# Side-chain substitutions in a minibinder against a putative pre-16S rRNA nuclease

The target is a putative pre-16S rRNA nuclease from a Paceibacterota bacterium, possibly one domain of it. The site combines a hydrophobic loop, an adjoining strand and charged helical surfaces.

Target sequence: MSIILAIDYGLARIGLAISYVGLAEPLKVIKNDLTASKLNIGDQALEEIKNIIEKEKVEKIVLGISEQEMAKKTLEFSEHLKSLFSLDVILVDEALSSYEVEQRLKELPKKNRRQAIDHYAAAIILENYLDLC

Starting 70-residue minibinder: MSFEDFRRMSRAERLRVILDRLRAIGASEEEIALYDRALRFYGSSYGLYRAGKRAYRSYERKARERRAAQ

This is the structural model for those sequences.
């Protein structure tokens, strides 16, 4: 089965999810420290993503894309990922997942919602991609 | 099995039914451990029902492809 990494890209935080067996599972949230970066991705965040791709032998990236200004930054990030790793990067429209994200967040205890939503959102993005396959 | 029957089960029974179906079509215990871990992130009965169907369909397709390649 293909190993797929899903990314919920944000300027402050990046949510990650992974699929080993055709089911999505949340992986982690990483900080995106742009203080010294000329790109839309901090050096440490990029290094963490690189390490995961190499360690887990990721074969495909699924990247959530929203609208307007954030979409432009996400597209730049997508091209950077393609250049660095020579992997397919599939863009998934987050608007299609909005209702499902809301429903799935209701299943979490309220205290977990504050700290877990980014990688949970990435898992829902990945689920929606997997449902289309 | 219908969703109504599935919903009446306990969470432990729901997980067991999903995993046993995967065993029945040839999933190894190593593969079962990966499915079990992934399924733990599904909190609702409906979410788990859908995830179980996706897992079964995905594995069945892969198993068919393996047999055809022999």
């Amino acid at each position: 089965m293909s190993i797929i990494l899903a990314i919920d890209y944000g300027l402050a935080r990046i949510g990650l999810a992974i699929s080993y067996v055709g089911l999505a599972e949340p992986l982690k949230v990483i900080k995106n420290d742009l203080t010294a970066s000329k790109l839309n991705i901090g050096d440490q965040a990029l290094e963490e993503i690189k390490n995961i791709i190499e360690k887990e032998k990721v074969e495909k990236i699924v990247l959530g894309i929203s609208e307007q200004e954030m979409a432009k930054k996400t597209l730049e990030f997508s091209e950077h990922l393609k250049s660095l790793f020579s992997l397919d990067v599939i863009l998934v429209d987050e608007a299609l997942s909005s209702y499902e994200v809301e429903q799935r967040l209701k299943e979490l205890p309220k205290k977990n919602r504050r700290q877990a939503i980014d990688h949970y959102a990435a898992a829902i993005i990945l689920e929606n991609y997997l449902d289309l396959c | 099995m219908s969703f109504e029957d599935f919903r009446r089960m306990s969470r432990a029974e729901r997980l067991r039914v999903i995993l046993d179906r995967l065993r029945a079509i040839g999933a190894s215990e190593e593969e079962i451990a990966l499915y079990d871990r992934a399924l733990r992130f599904y909190g609702s009965s409906y979410g788990l029902y859908r995830a179980g169907k996706r897992a079964y369909r995905s594995y069945e397709r892969k198993a068919r492809e393996r047999r055809a390649a022999q």

At the start, binder helix 3 lies against target Val21, Leu23, Glu25 and Pro26. The following loop meets target Arg104, Glu107 and Glu127, while helix 4 reaches target Met1, Leu23 and Asp131.

All structures and effects on binding here are computed, not measured. Each mutant is compared with the parent sequence, the best binder so far, and only improvements are carried forward.

## 1. Phe41Lys

Q: Is Phe41Lys predicted to weaken or strengthen association with the target?

A: To weaken it. Binder Phe41, on helix 3, rests against target Glu25 and Pro26, and the mutant cannot be placed reliably. Lysine could pair with the glutamate, but the ring's packing surface apparently matters more.

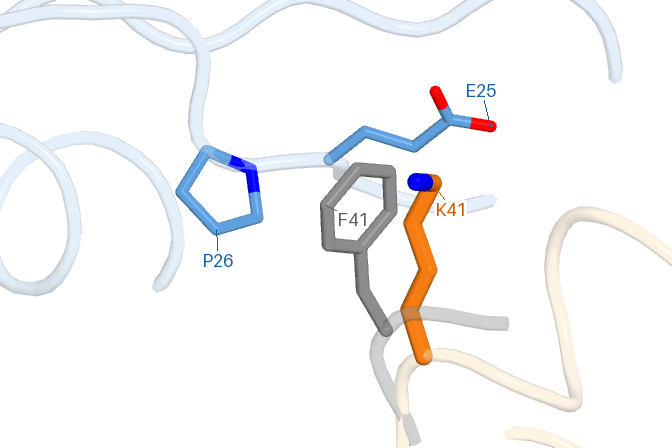
Phe41Lys beside target Glu25 and Pro26, with the old side chain gray, the new one orange and target residues blue. These views use one predicted model apiece and draw its polar contacts as dashes; the discussion ignores those that don't recur across predictions.

## 2. Tyr42Arg

Q: Should Tyr42Arg be considered a gain-of-binding mutant?

A: No, predicted binding is about the same. In the binder's loop, Tyr42 contacts target Arg104 and Glu127, hydrogen bonding to the latter. Arginine instead forms a salt bridge with target Glu127 and a hydrogen bond to the Ala24 backbone, seemingly an even trade. Tyrosine stays.

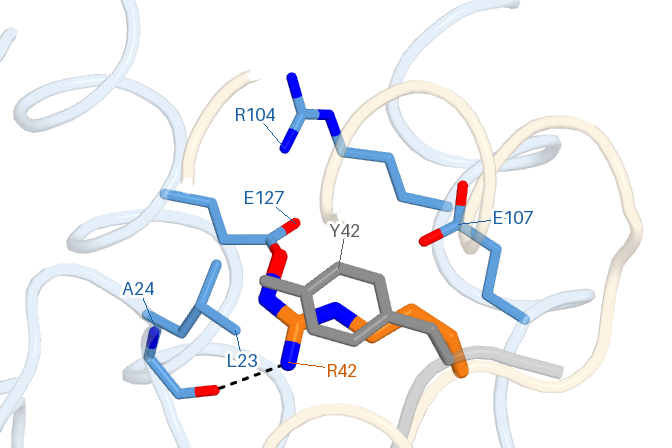
Tyr42Arg with target Ala24, Arg104 and Glu127.

## 3. Gly47Arg

Q: Can we tell whether Gly47Arg damages the interface?

A: It is predicted to benefit binding. Binder Gly47, on helix 4, has no stable target contact. Arginine lies along target Arg104 and forms a salt bridge with Glu107, which presumably outweighs the repulsion between arginines.

Elsewhere, binder Arg11 now meets target Pro109, binder Arg40 makes a backbone hydrogen bond with target Asn112, and binder Tyr42 reaches target Leu23. This mutant becomes the parent sequence.

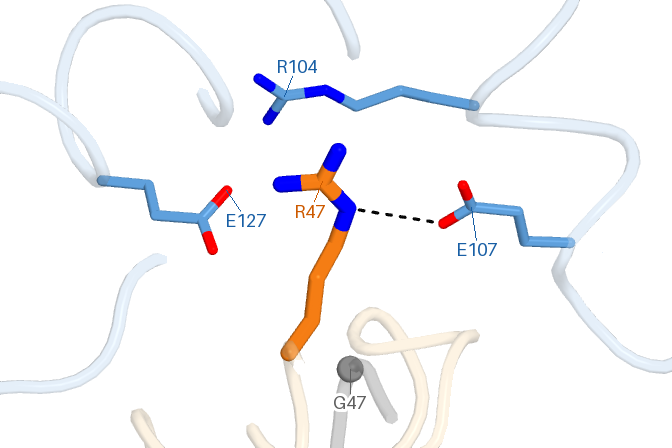
Gly47Arg with target Arg104, Glu107 and Glu127.

## 4. Arg11Tyr + Tyr35Trp + Arg40Lys + Arg50His

Q: Does Arg11Tyr + Tyr35Trp + Arg40Lys + Arg50His make a better binder?

A: No, a far worse one is predicted. Binder Trp35 keeps its packing and adds a hydrogen bond to the target's Val21 backbone. However, Tyr11 loses target Pro109, Lys40 only grazes target Leu108 and Asn112, and His50 gives up the salt bridge to target Asp131. No single substitution can be blamed.

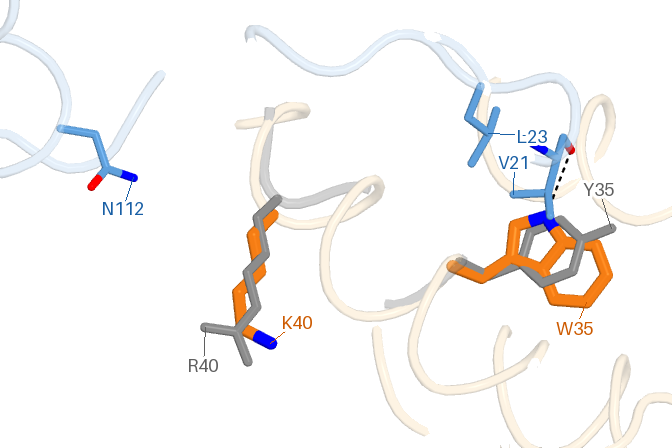
Tyr35Trp + Arg40Lys with target Val21, Leu23 and Asn112.

## 5. Tyr42Arg alongside Arg47

Q: In the current parent sequence, does Tyr42Arg weaken or strengthen association?

A: It greatly weakens predicted association. Binder Tyr42 now sits against target Leu23 and Glu127 and hydrogen bonds to the Ala24 backbone; with arginine, no dependable complex emerges. This substitution was neutral before, so perhaps binder Arg47 leaves little tolerance for more positive charge near target Arg104.

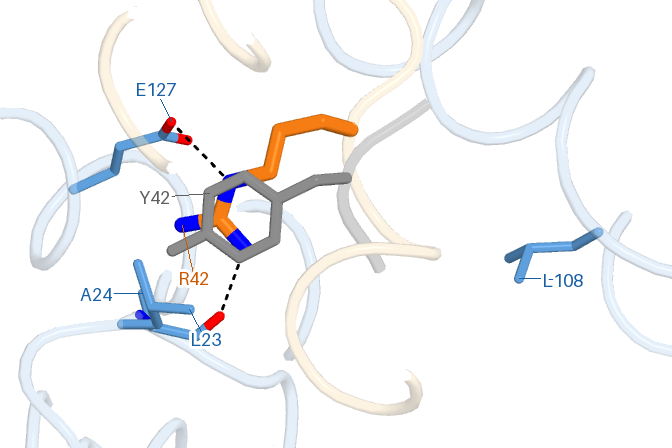
Tyr42Arg with target Leu23, Ala24 and Glu127.

## 6. Arg11Ser + Tyr35Phe + Arg37Met + Ser58Ala

Q: Does Arg11Ser + Tyr35Phe + Arg37Met + Ser58Ala count as a gain of binding?

A: No, a large loss is predicted, and the binder's placement becomes uncertain. In the parent sequence, Arg11 meets target Pro109, Tyr35 covers target Val21 and Leu23, Arg37 pairs with target Glu25, and Ser58 skims target Met1 and Val21. Removing the salt bridge may contribute, but the effects cannot be separated.

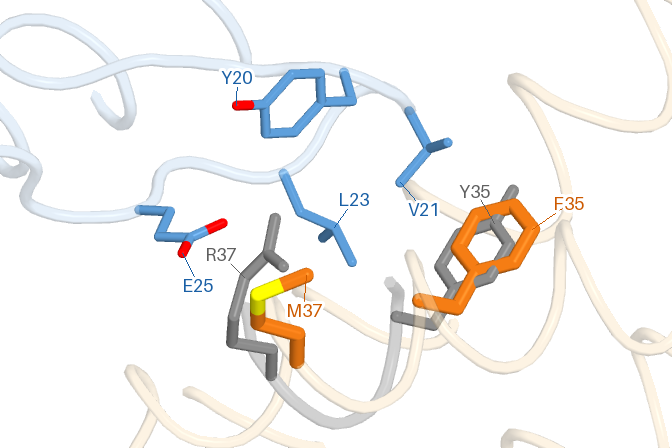
Tyr35Phe + Arg37Met with target Val21, Leu23 and Glu25.

## 7. Tyr35Leu

Q: Would you expect Tyr35Leu to damage the interface?

A: Yes, binding is expected to suffer. Leucine on helix 3 still touches target Val21 and Leu23, but despite new contacts elsewhere, binder Leu34 leaves Val21 and the links to target Pro109 and Asn112 disappear. The broader ring may seat the helix better.

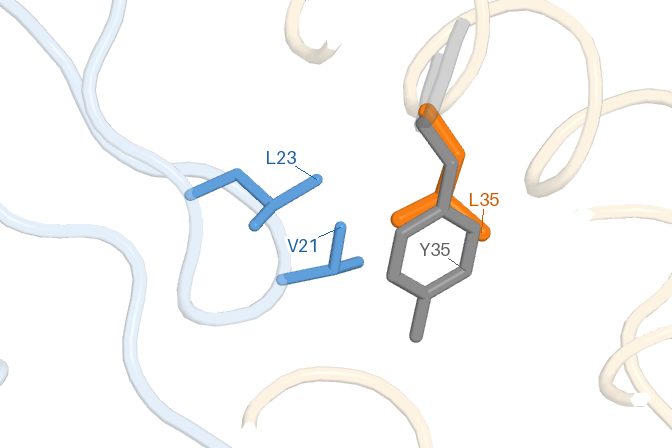
Tyr35Leu with target Val21 and Leu23.

## 8. Arg11Lys

Q: Does Arg11Lys make this a better binder?

A: No, a worse one is predicted. Lysine keeps the charge on helix 2 but loses target Pro109, and binder Tyr35 and Tyr42 slip off target Leu23. Arginine's longer reach and flat end may suit the proline ring.

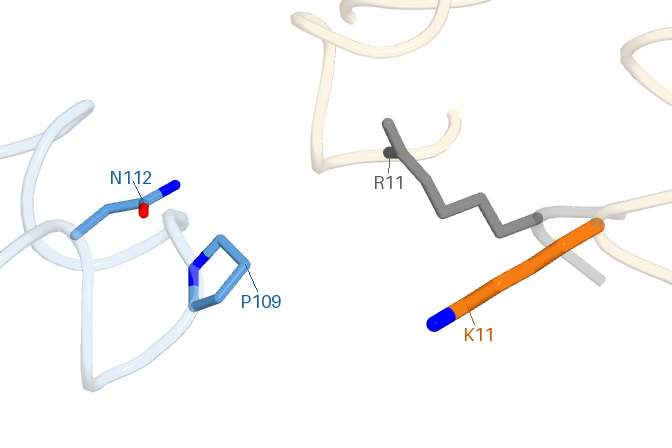
Arg11Lys with target Pro109 and Asn112.

## 9. Phe41Leu

Q: Does Phe41Leu weaken or strengthen the modelled association?

A: It weakens it greatly. Leucine retains target Glu25 but loses Pro26, and contacts with target Pro109 and Asn112 go too, though others form. Taken with the lysine mutant, this suggests the strand favors a broad aromatic face.

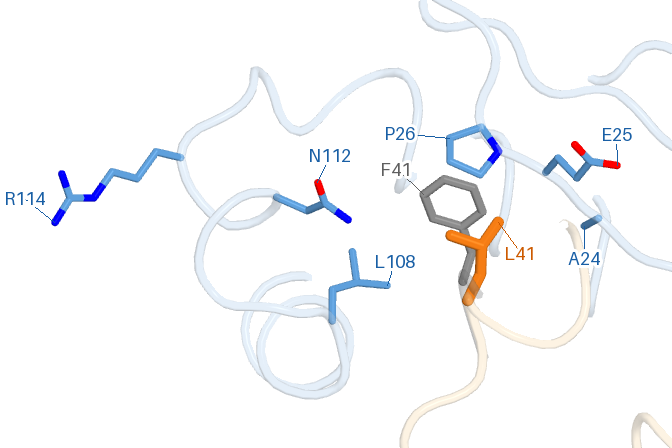
Phe41Leu with target Glu25, Pro26 and Asn112.

## 10. Ala38Ile

Q: Should Ala38Ile be considered a gain-of-binding mutant?

A: No, predicted binding falls sharply. Binder Ala38, on helix 3, tucks against target Leu23, and the mutant finds no convincing fit. A larger, branched side chain probably holds the helix away from the target.

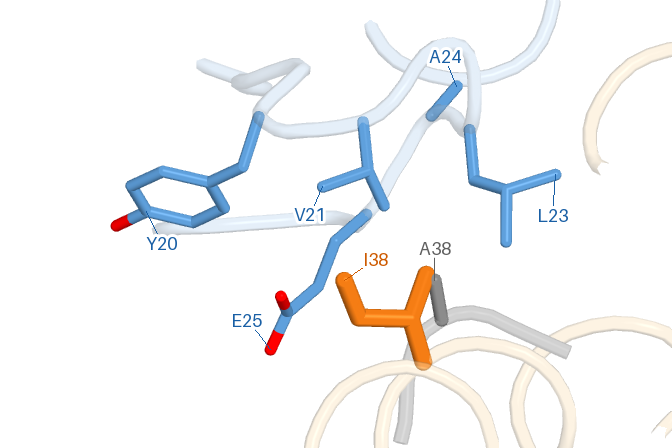
Ala38Ile with target Val21, Leu23 and Glu25.

## 11. Arg11His

Q: Can we say whether Arg11His harms the interface?

A: Yes, binding is predicted to suffer. Histidine loses target Pro109, while binder Tyr35 leaves target Leu23 and binder Arg40 loses its bond to target Asn112. As with lysine, insufficient reach is a plausible reason, although a side chain's shape may matter too.

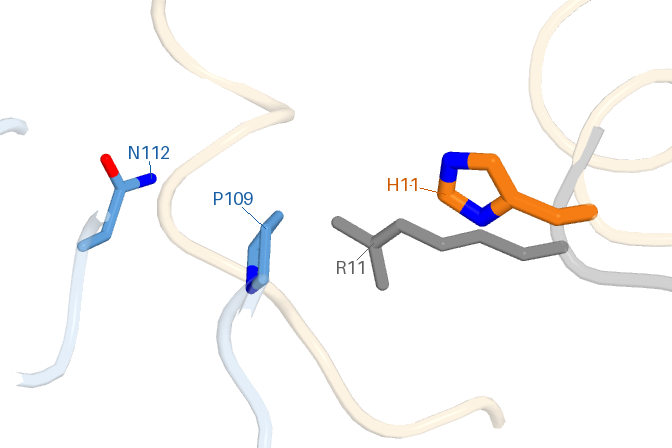
Arg11His with target Pro109 and Asn112.

## 12. Tyr42Phe + Arg47Ile + Arg50Thr + Arg54Met

Q: Does Tyr42Phe + Arg47Ile + Arg50Thr + Arg54Met improve the binder?

A: No, it is predicted to be far worse, with no trustworthy arrangement on the target. The substitutions remove the tyrosine hydroxyl along with the helix 4 charges that pair with target Glu107 and Asp131. This acidic surface probably needs polar partners, though the individual costs are unknown.

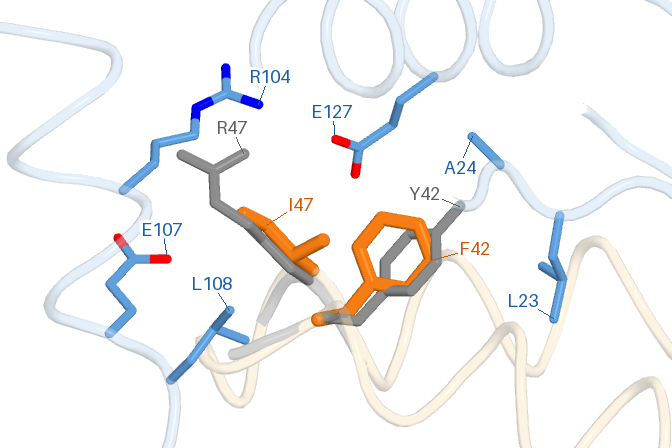
Tyr42Phe + Arg47Ile laid onto the parent sequence's pose, with target Ala24, Arg104, Glu107 and Glu127.

## 13. Tyr42Met

Q: Is Tyr42Met expected to weaken or strengthen association?

A: To weaken it. Methionine keeps target Glu127 but loses Leu23 and the hydrogen bond to the Ala24 backbone. Binder Arg47 also leaves target Arg104 and gains other partners. Tyrosine seems useful because it supplies both a ring and a hydroxyl.

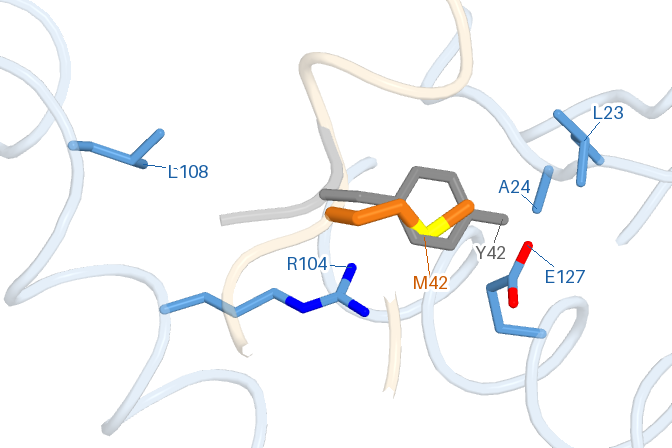
Tyr42Met with target Leu23, Ala24 and Glu127.

## 14. Leu39Ile

Q: Is Leu39Ile a gain-of-binding substitution?

A: No, computed binding drops steeply. Either isomer on helix 3 touches target Leu23, so the local contact does not explain the drop. Branching nearer the backbone may shift the helix, since binder Tyr35 loses target Leu23 and the links to target Pro109 and Asn112 vanish.

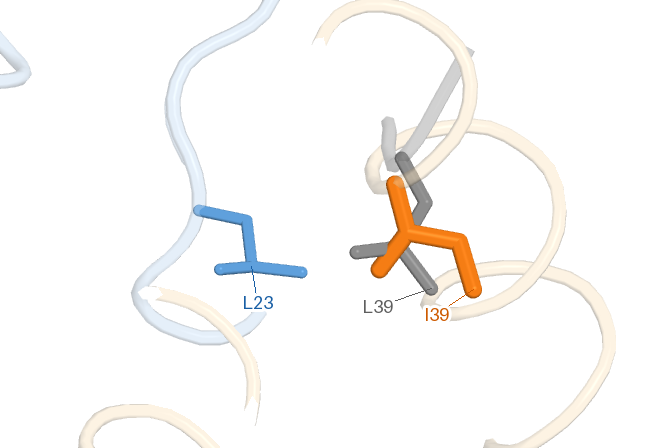
Leu39Ile with target Leu23.

## 15. Arg37Val

Q: Would you say Arg37Val damages the interface?

A: Yes, predicted binding suffers. Binder Arg37, on helix 3, forms a salt bridge with target Glu25, which the short, uncharged valine hardly reaches. New contacts with target Glu100, Arg104 and Glu107 apparently cannot offset this and the losses at target Leu23, Pro109 and Asn112.

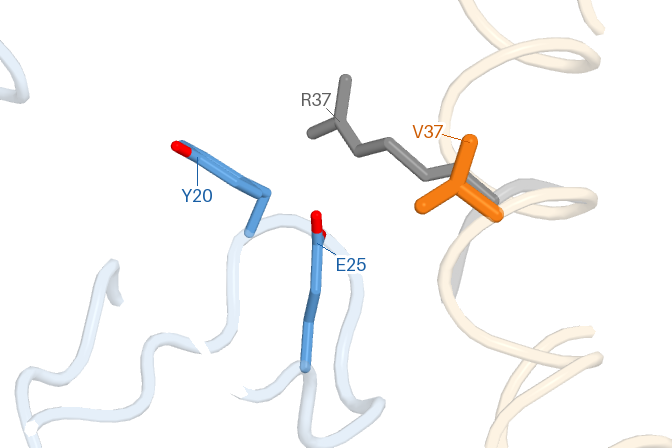
Arg37Val with target Tyr20 and Glu25.

## 16. Tyr42Asp

Q: Does Tyr42Asp make a better binder?

A: No, a much worse one is predicted, without a credible docked position. Aspartate lacks the ring that spans target Leu23 and Glu127, is probably too short to bond to target Ala24, and may repel the glutamate.

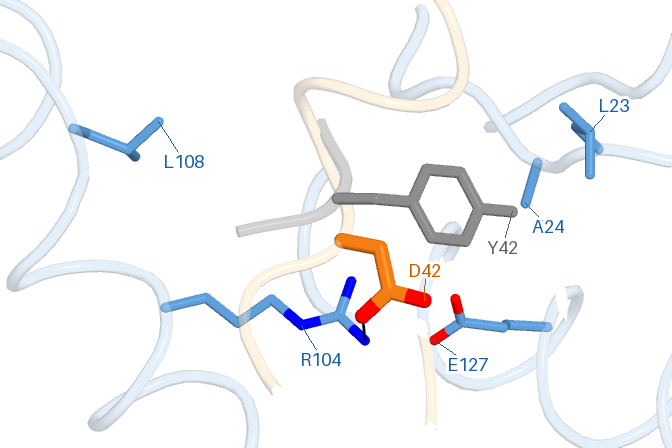
Tyr42Asp with target Leu23, Ala24 and Glu127.

## 17. Ser44Asn

Q: Does Ser44Asn weaken or strengthen the predicted association?

A: It strengthens it. Either residue in the binder's loop only brushes target Glu107, so the benefit may be indirect: binder Phe41 gains packing against target Gln115 and Ala116 and a backbone hydrogen bond with target Tyr120. This mutant, carrying Arg47 and Asn44, becomes the parent sequence.

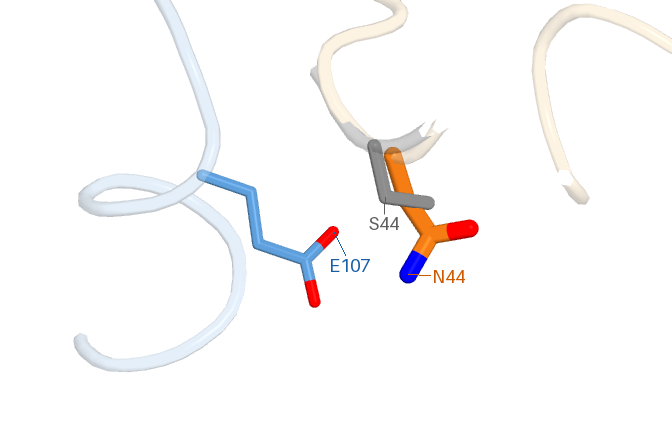
Ser44Asn with target Glu107.

## 18. Arg40Tyr

Q: Should Arg40Tyr be counted as a gain of binding?

A: No, a large loss is predicted, and no reliable complex forms in the calculation. Binder Arg40, on helix 3, has a backbone hydrogen bond with target Asn112, which alone does not explain a side-chain preference. A rigid ring may fit poorly beside that part of the target.

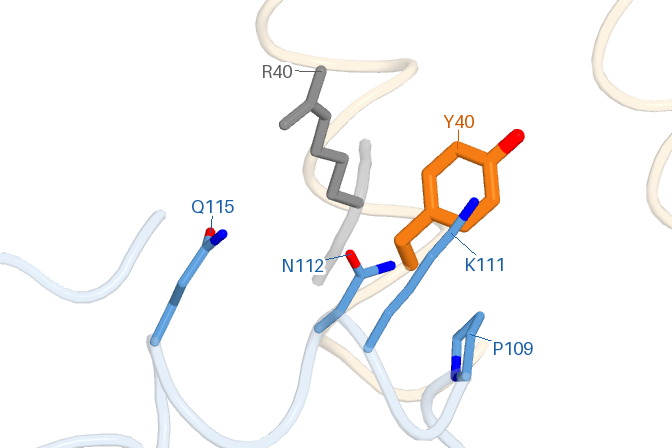
Arg40Tyr laid onto the parent sequence's pose, with target Pro109, Lys111, Asn112 and Gln115.

## 19. Arg7Lys + Asn44Ser + Ser58Asp + Ala69Arg

Q: Does Arg7Lys + Asn44Ser + Ser58Asp + Ala69Arg make a better binder?

A: Yes, it is predicted to. On helix 4, Asp58 settles against target Met1, which serine only skimmed. Binder positions 7 and 69 have no lasting target contact before or after. The restored Ser44 brushes target Glu107, and binder Phe41 loses target Ala116 and Tyr120. The Met1 contact may help, but no substitution can be credited alone, and all are kept.

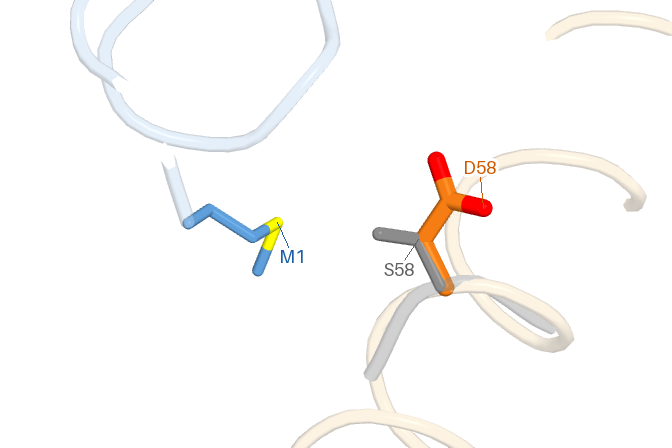
Ser58Asp with target Met1.

## The resulting design

Mutant 19 is the best overall, predicted to bind far better than the start and with a confidently modelled interface. It differs from the start by Arg7Lys + Gly47Arg + Ser58Asp + Ala69Arg.

Final sequence: MSFEDFKRMSRAERLRVILDRLRAIGASEEEIALYDRALRFYGSSYRLYRAGKRAYRDYERKARERRARQ

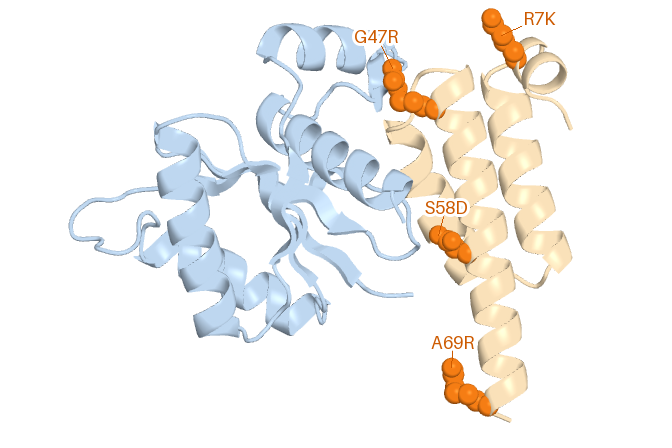
The final complex, with the target pale blue, the binder pale orange and side chains that differ from the start as orange spheres.

## What this target wants

The predictions favor a closely fitted helix over target Val21, Leu23, Glu25 and Pro26. On the binder, that means leucines at 34 and 39, aromatic rings at 35 and 41, a small residue at 38, and Arg37 to pair with target Glu25. Binder Tyr42 adds packing and hydrogen bonds to target Ala24 and Glu127.

Around this core, they favor binder arginines: Arg47 for target Glu107, Arg11 for target Pro109, and Arg40 beside target Asn112. Binder Arg50 and Arg54 pair with target Asp131, and binder Asp58 meets target Met1, though these positions change only in combinations.

The predictions argue against added bulk at binder position 38, branching near the backbone at 39, a tyrosine at 40, an acid at 42, removing the core's aromatic rings, and stripping charges that face target acids. They also caution against assuming that a substitution tolerated in one parent sequence will be tolerated in the next.